# Minibinder variants against a Wenzhouxiangella limi glycosyltransferase 2-like protein

The binder covered a largely aromatic surface, formed by a helix and nearby loops, on a glycosyltransferase 2-like domain-containing protein from Wenzhouxiangella limi. The target sequence may represent a single domain of that protein.

Target sequence: MTGMEKASIFVSIAAFCDPFLRFTIESLFKQASVPETLVLGVVDQSAEPIGPWLAAQPFADQVRYLHIDPLHSRGVCWARHLAQTLYDDEAYFLQVDSHTWFAARCDDALRAGDRKIAGGFHRAQRHRLSEPAHRLAQVRPGQGVAVMSELRPCLSPGPGC

Starting binder, 63 residues: PLSAEDRKELIRIGRQYAKDNGYHGANDEMLDFILDAAEDYAERQGIPVTVDLFLEFVAMMFQ

Computed backbone of the complex, before any changes:
Amino acid sequence: MTGMEKASIFVSIAAFCDPFLRFTIESLFKQASVPETLVLGVVDQSAEPIGPWLAAQPFADQVRYLHIDPLHSRGVCWARHLAQTLYDDEAYFLQVDSHTWFAARCDDALRAGDRKIAGGFHRAQRHRLSEPAHRLAQVRPGQGVAVMSELRPCLSPGPGC
Amino acid sequence: PLSAEDRKELIRIGRQYAKDNGYHGANDEMLDFILDAAEDYAERQGIPVTVDLFLEFVAMMFQ
């Protein structure tokens, strides 16, 4: 079985001055069973952008990256909306926090929990449908995967980090 | 960089800190991931990796 036979996953990440951002990205690519099917949309609102580090990585061409000066940030919902504009018809849409640790084969687990709708794609969801554009996929802690955030409203106070 | 012994000690401290604060699911692999991020931050800021810095990163992960 090769990675070319599995559906693509778009991973949306909005970060605000989050020192975990590059480590979240590393964890995702390291732990996926078929990392070549991942496409990331990253909005990096930081004083020390990770762009140079990212350009040196073997997966650089799989990441659609925007840097925003954190002084120009318009909040978490704005940043997540920007990250969504980087989506380009990948089969699954996953939104994660910028401080997420992934377990082995996280992409397989996501696909196995998938719900499909006629004529479209959808992201895996756990609980809430009140914010359809910002749902997060979660894997239970203690099974080698930990997701740092619960599903949260886009209007949560503080950085979307 | 941190020695293997220093890493083990920080992970032990972080595990206890997580337990004391009700941060469930903090296994050694996750704590090692958190410590890598703290080390990178400390290097970029030109500061040492201290217990306090590491615990701030643990708390941030479980926010």
């Amino acid at each position: 079985m090769t990675g070319m036979e599995k559906a693509s996953i778009f991973v949306s990440i909005a970060a605000f001055c989050d020192p975990f951002l590059r480590f979240t990205i590393e964890s995702l690519f390291k732990q996926a069973s078929v990392p070549e099917t991942l496409v990331l949309g990253v909005v990096d609102q930081s004083a020390e952008p990770i762009g140079p580090w990212l350009a040196a990585q073997p997966f650089a061409d799989q990441v659609r990256y925007l840097h925003i000066d954190p002084l120009h940030s318009r909040g978490v919902c704005w940043a997540r909306h920007l990250a969504q504009t980087l989506y380009d018809d990948e089969a699954y849409f996953l939104q994660v926090d910028s401080h997420t640790w992934f377990a082995a084969r996280c992409d397989d687990a996501l696909r196995a929990g998938d719900r499909k709708i006629a004529g479209g794609f959808h992201r895996a969801q756990r609980h809430r449908l009140s914010e359809p554009a910002h749902r997060l996929a979660q894997v239970r802690p203690g099974q080698g995967v930990a997701v740092m955030s619960e599903l949260r409203p886009c209007l949560s106070p503080g950085p979307g980090c | 960089p941190l020695s293997a012994e220093d890493r083990k000690e920080l992970i032990r401290i972080g595990r206890q800190y997580a337990k004391d604060n009700g941060y469930h699911g903090a296994n050694d692999e996750m704590l090692d991931f958190i410590l890598d991020a703290a080390e990178d931050y400390a290097e970029r800021q030109g500061i040492p990796v201290t217990v306090d810095l590491f615990l701030e990163f643990v708390a941030m992960m479980f926010q």

The target's helix contributed Phe20, Arg22, Phe23 and Ser27, and its loops added Pro19, Glu48, His99 and Trp101. The binder met them with its second and third helices. All structures and binding effects here came from computation, and none was measured. Each variant was built on and compared with the incumbent, the best design up to that point.

## 1. M30L and Y41W

Variant M30L/Y41W was predicted to enhance affinity. In the binder's second helix, Leu30 lay against target Trp101 as methionine had, while Trp41 rested on target Pro19, which tyrosine had only grazed. The broader ring may have covered the proline better, though neither swap was tested alone. Both were carried forward.

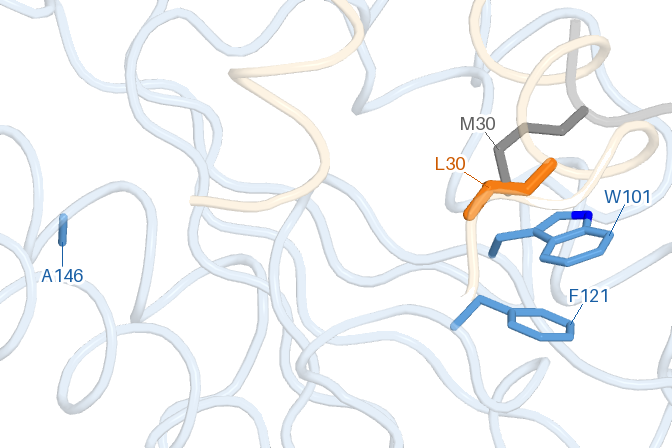
M30L beside target Trp101, Phe121 and Ala146, with the old side chain gray, the new one orange and target residues blue. Only one of the repeated predictions is pictured each time, with dashes for its possible hydrogen bonds; the description keeps to bonds found in a majority of the models.

## 2. F33L and M60I

Under F33L and M60I, predicted binding was far worse. Binder Phe33, in the second helix, had spanned target Phe20, Phe23, Ser27 and Trp101, while Met60, in the third, had covered Pro19 and Phe20. The variant could not be placed reliably, so its contacts were unknown. Both swaps stayed hydrophobic, suggesting that shape also mattered.

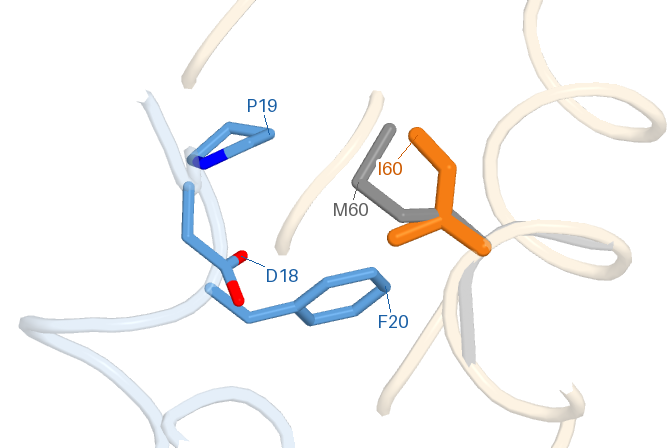
M60I overlaid on the incumbent's pose, near target Asp18, Pro19 and Phe20.

## 3. W41F and M60T

Bearing W41F and M60T, the binder was expected to bind much less strongly. Both original side chains had touched target Pro19, and Met60 had also reached Phe20. No dependable binding mode emerged. Threonine, like isoleucine, is short and branched near the backbone, so it may have lacked methionine's reach.

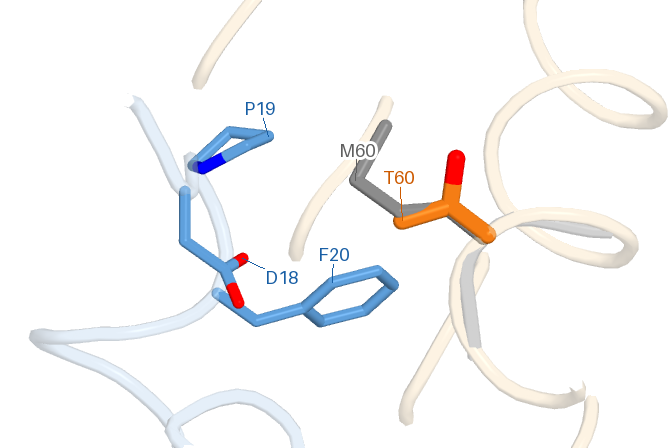
M60T overlaid on the incumbent's pose, near target Asp18, Pro19 and Phe20.

## 4. A37M and M61E

With A37M and M61E made, modelled binding was far poorer. Binder Ala37, in the second helix, had nestled against target Phe20 and Phe23, and Met61, in the third, against Phe20 and His99. The variant's position was uncertain. Methionine may have crowded the phenylalanines, or glutamate may have put a charge where it was costly to bury.

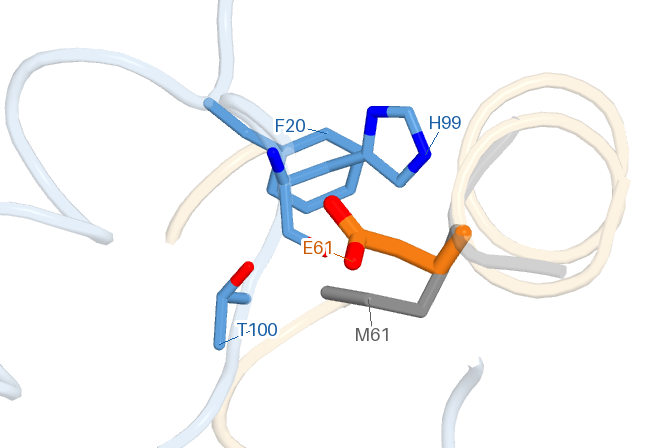
M61E overlaid on the incumbent's pose, near target Phe20, His99 and Thr100.

## 5. A37Q and D40K

For the A37Q/D40K variant, predicted binding strength shrank sharply. Binder Asp40 had formed a salt bridge with target Arg22 and leaned on Phe23. No trustworthy complex was obtained, but lysine would be expected to repel that arginine, and glutamine again added bulk at position 37.

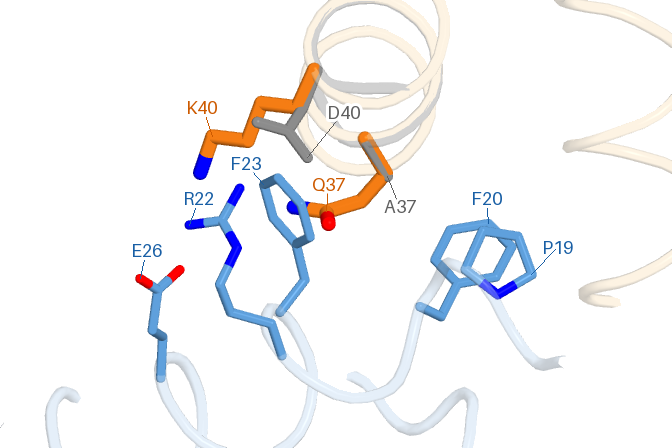
A37Q and D40K overlaid on the incumbent's pose, near target Phe20, Arg22 and Phe23.

## 6. A37M and D40Y

Variant A37M/D40Y was predicted to lower affinity greatly, and its placement was unresolved. Tyrosine could not replace binder Asp40 as a charged partner for target Arg22. Every enlargement of Ala37 to a long side chain had now accompanied a steep drop, consistent with tight space beside target Phe20 and Phe23, although a second swap was always present.

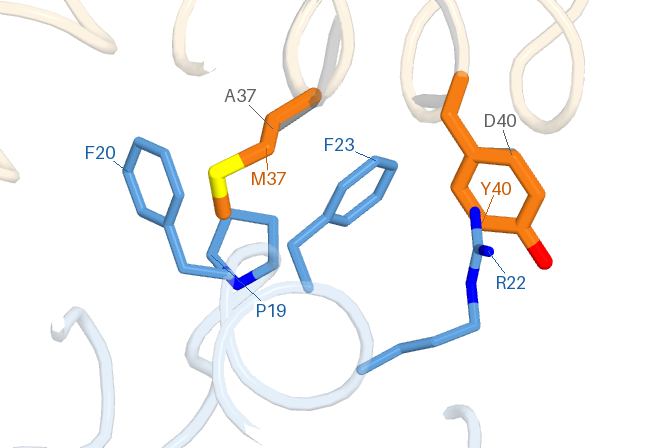
D40Y and A37M overlaid on the incumbent's pose, near target Phe20, Arg22 and Phe23.

## 7. H24E and M61W

Under H24E and M61W, computed binding was much worse, with no settled arrangement on the target. Binder His24 sat in a loop without lasting target contact, so suspicion fell more on position 61. Tryptophan may have been too large for the space by target Phe20 and His99, though an effect on the loop remained possible.

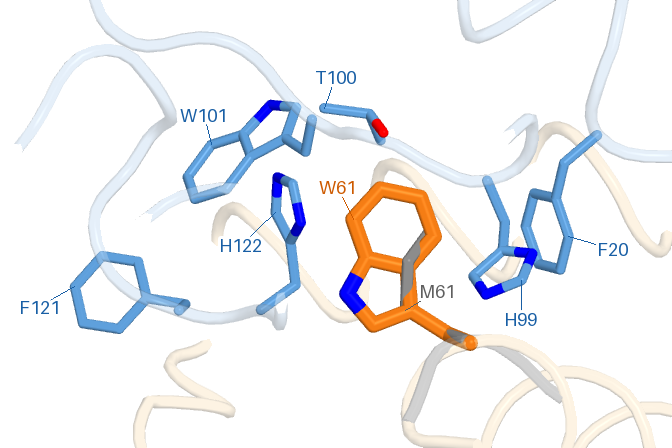
M61W overlaid on the incumbent's pose, near target Phe20, His99, Thr100 and Trp101.

## 8. L30I and I34L

Bearing L30I and I34L, the binder was predicted to bind far more weakly. In its second helix, Leu30 had met target Trp101 and Ile34 had met Phe20. The variant could not be positioned with confidence. These swaps only moved a branch point in each side chain, and the earlier contacts did not explain so large a loss.

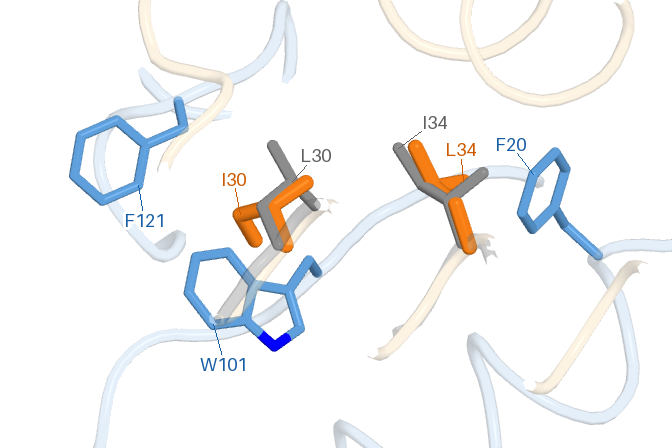
L30I and I34L overlaid on the incumbent's pose, near target Phe20, Trp101 and Phe121.

## 9. N27L and L30K

With N27L and L30K made, binding was likely to be far poorer in the model. Binder Asn27, in a loop, had only brushed target Trp101, whereas Leu30 had sat firmly against it. No reliable pose resulted. Lysine may have spoiled that nonpolar contact, or losing asparagine may have altered the loop.

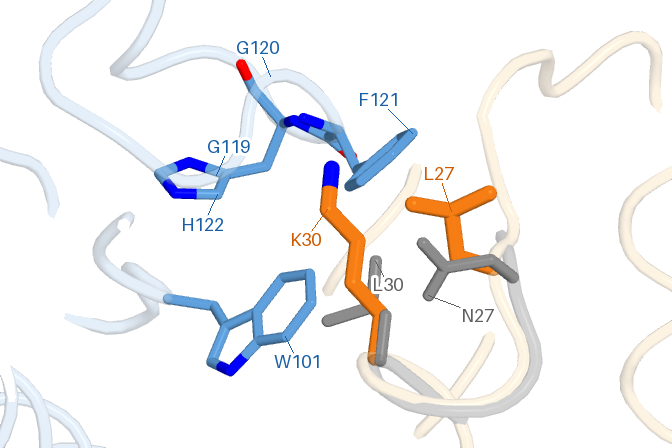
L30K and N27L overlaid on the incumbent's pose, near target Trp101, Gly120 and Phe121.

## 10. N27S and M61F

For the N27S/M61F variant, predicted binding strength grew. Binder Ser27 skimmed target Trp101 much as asparagine had. Phe61 kept methionine's contacts with target Phe20 and His99 and extended to Thr100 and Trp101. A flat nonpolar ring plausibly filled this site better, although its contribution was not isolated. Both swaps joined the incumbent.

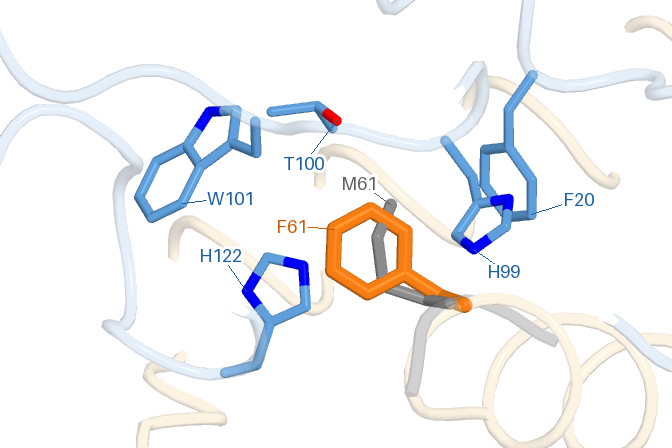
M61F near target Phe20, His99, Thr100 and Trp101, with the old binder overlaid on the new pose.

## 11. S27R and F57L

Variant S27R/F57L was computed to lower affinity substantially. The binder shifted, and its Arg27 lost serine's faint contact with target Trp101. In the third helix, Leu57 still touched target Phe20 but no longer Pro19, which phenylalanine had also covered. The smaller side chain may have left that patch underfilled.

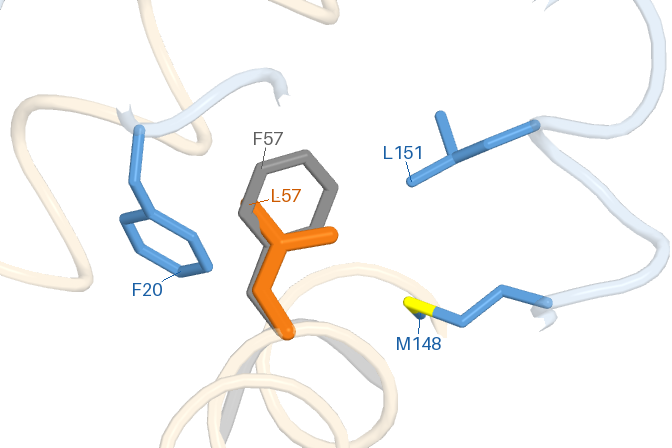
F57L near target Phe20, Met148 and Leu151, with the old binder overlaid on the new pose.

## 12. F33E and F61Y

Under F33E and F61Y, expected binding was far worse, and the binding mode was unclear. Binder Phe33 had lain against target Phe23, Ser27 and Trp101, a mostly aromatic setting that would probably disfavor glutamate. Tyrosine kept the ring at binder position 61 but added a hydroxyl, whose effect could not be separated.

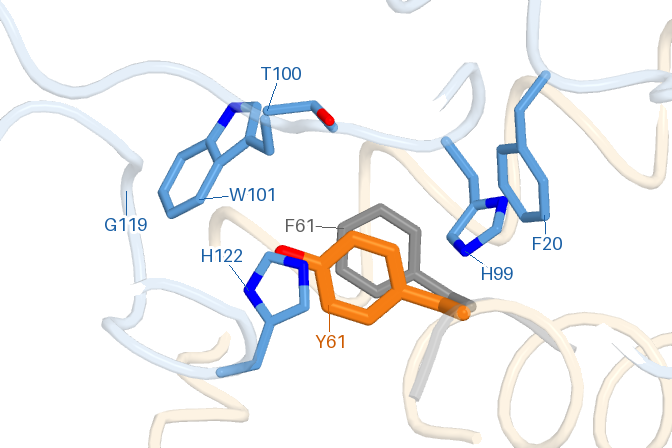
F61Y overlaid on the incumbent's pose, near target Phe20, His99, Thr100 and Trp101.

## 13. A37P and Q45R

Bearing A37P and Q45R, the binder was predicted to bind more strongly. Its Pro37 retained alanine's contacts with target Phe20 and Phe23. Further along the second helix, Arg45 formed a salt bridge with target Glu48, which glutamine had only grazed in the incumbent. The pose shifted, and binder Trp41 lost its contact with target Pro19.

Proline usually strains a helix, but its compact ring may have suited these aromatics, and the new charge pair may have helped. Both swaps were kept, with the credit undivided.

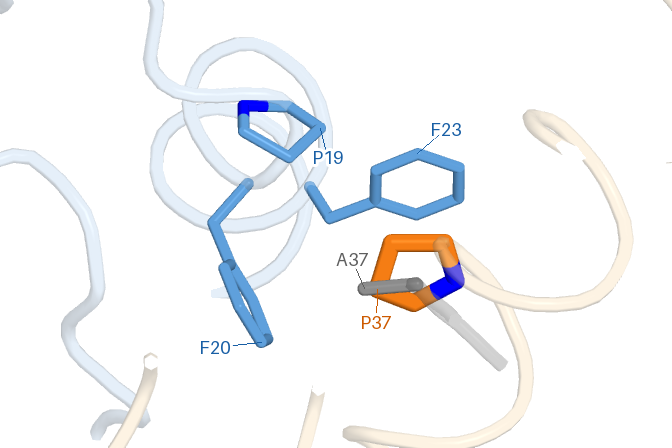
A37P beside target Pro19, Phe20 and Phe23.

## 14. F33M and F61I

With F33M and F61I made, predicted binding was much poorer, and no credible placement was found. Binder Phe33 and Phe61 had both touched target Phe20 and Trp101. The replacements were nonpolar but probably could not reproduce the rings' broad faces.

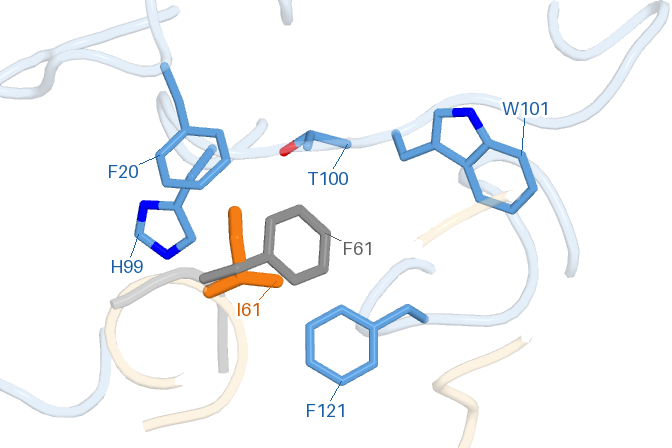
F61I overlaid on the incumbent's pose, near target Phe20, His99, Thr100 and Trp101.

## 15. F57Y and F61Q

For the F57Y/F61Q variant, modelled binding strength fell steeply. Binder Phe57 had covered target Pro19 and Phe20, and Phe61 had reached from Phe20 to the loop holding His99. The new contacts could not be established, but both swaps brought polar groups toward Phe20, where burying them may have been costly.

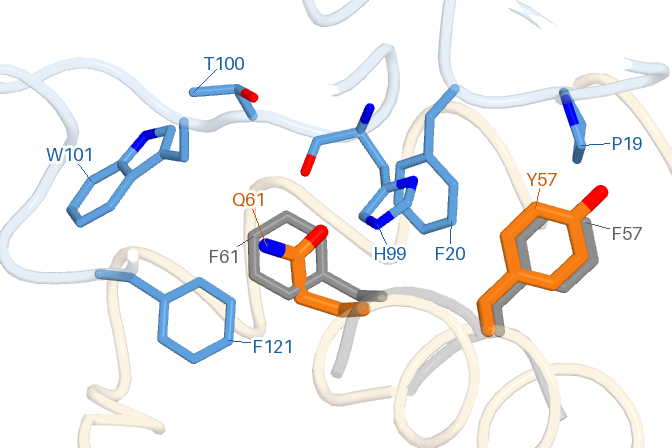
F61Q and F57Y overlaid on the incumbent's pose, near target Pro19, Phe20, His99 and Trp101.

## 16. P37G and Q63K

Variant P37G/Q63K was predicted to reduce affinity greatly and had no well-defined pose. Binder Gln63, at the chain's end, had made only glancing contact with target His99. Glycine at position 37 seemed the likelier cause, since it leaves no side chain for target Phe20 and Phe23 and tends to loosen helices.

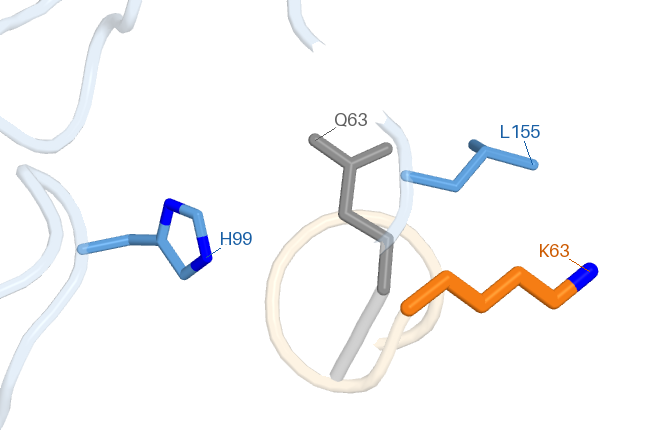
Q63K overlaid on the incumbent's pose, near target His99 and Leu155.

## 17. E29Q and R45H

Under E29Q and R45H, predicted binding was worse. The pose shifted, though in the binder's second helix Gln29 stayed against target Trp101 as glutamate had. His45 made a hydrogen bond to target Glu48 in place of arginine's salt bridge. Histidine is mostly neutral, so weaker charge pairing was a plausible cause.

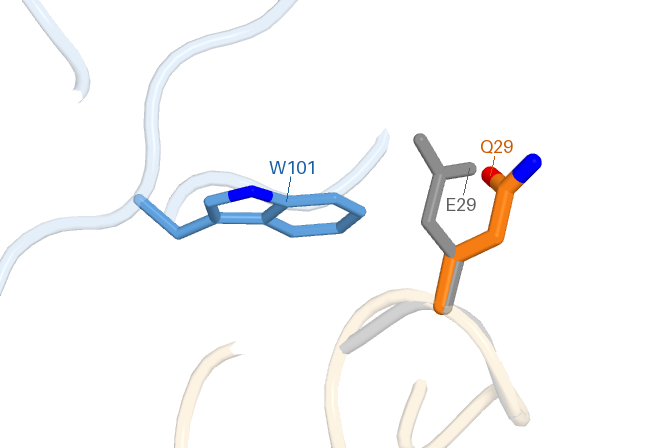
E29Q beside target Trp101, with the old binder overlaid on the new pose.

## The best design and what the target wanted

Variant 13 was best overall, carrying N27S, M30L, A37P, Y41W, Q45R and M61F. It was predicted to bind far better than the starting design, with a confidently modelled interface.

Final sequence: PLSAEDRKELIRIGRQYAKDNGYHGASDELLDFILDPAEDWAERRGIPVTVDLFLEFVAMFFQ

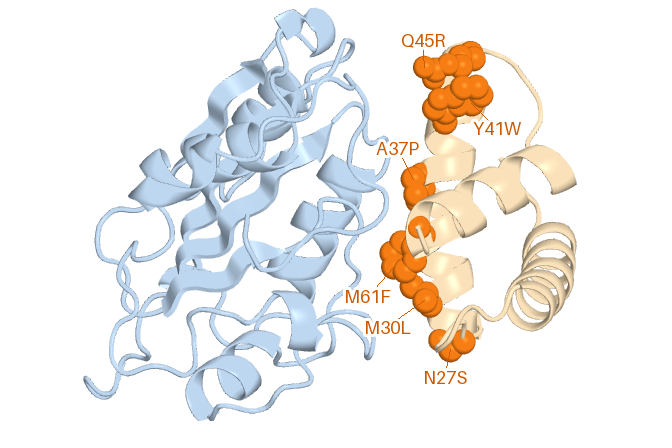
The final complex, with the target pale blue, the binder pale orange and side chains that differ from the start as orange spheres.

Every variant combined swaps, so preferences at single positions were inferences. The predictions favored a close nonpolar fit around target Phe20, Phe23 and Trp101, with phenylalanine at binder positions 33, 57 and 61, supported by Leu30, Ile34 and Met60. Binder position 37 suited a compact side chain, alanine or proline. At the edges, the predictions favored binder Asp40 opposite target Arg22, and binder Arg44 and Arg45 opposite target Glu48.

They argued against adding charged or polar groups to the nonpolar patch, replacing those phenylalanines, placing tryptophan at 61, using glycine or a long side chain at 37, and giving up the salt bridges.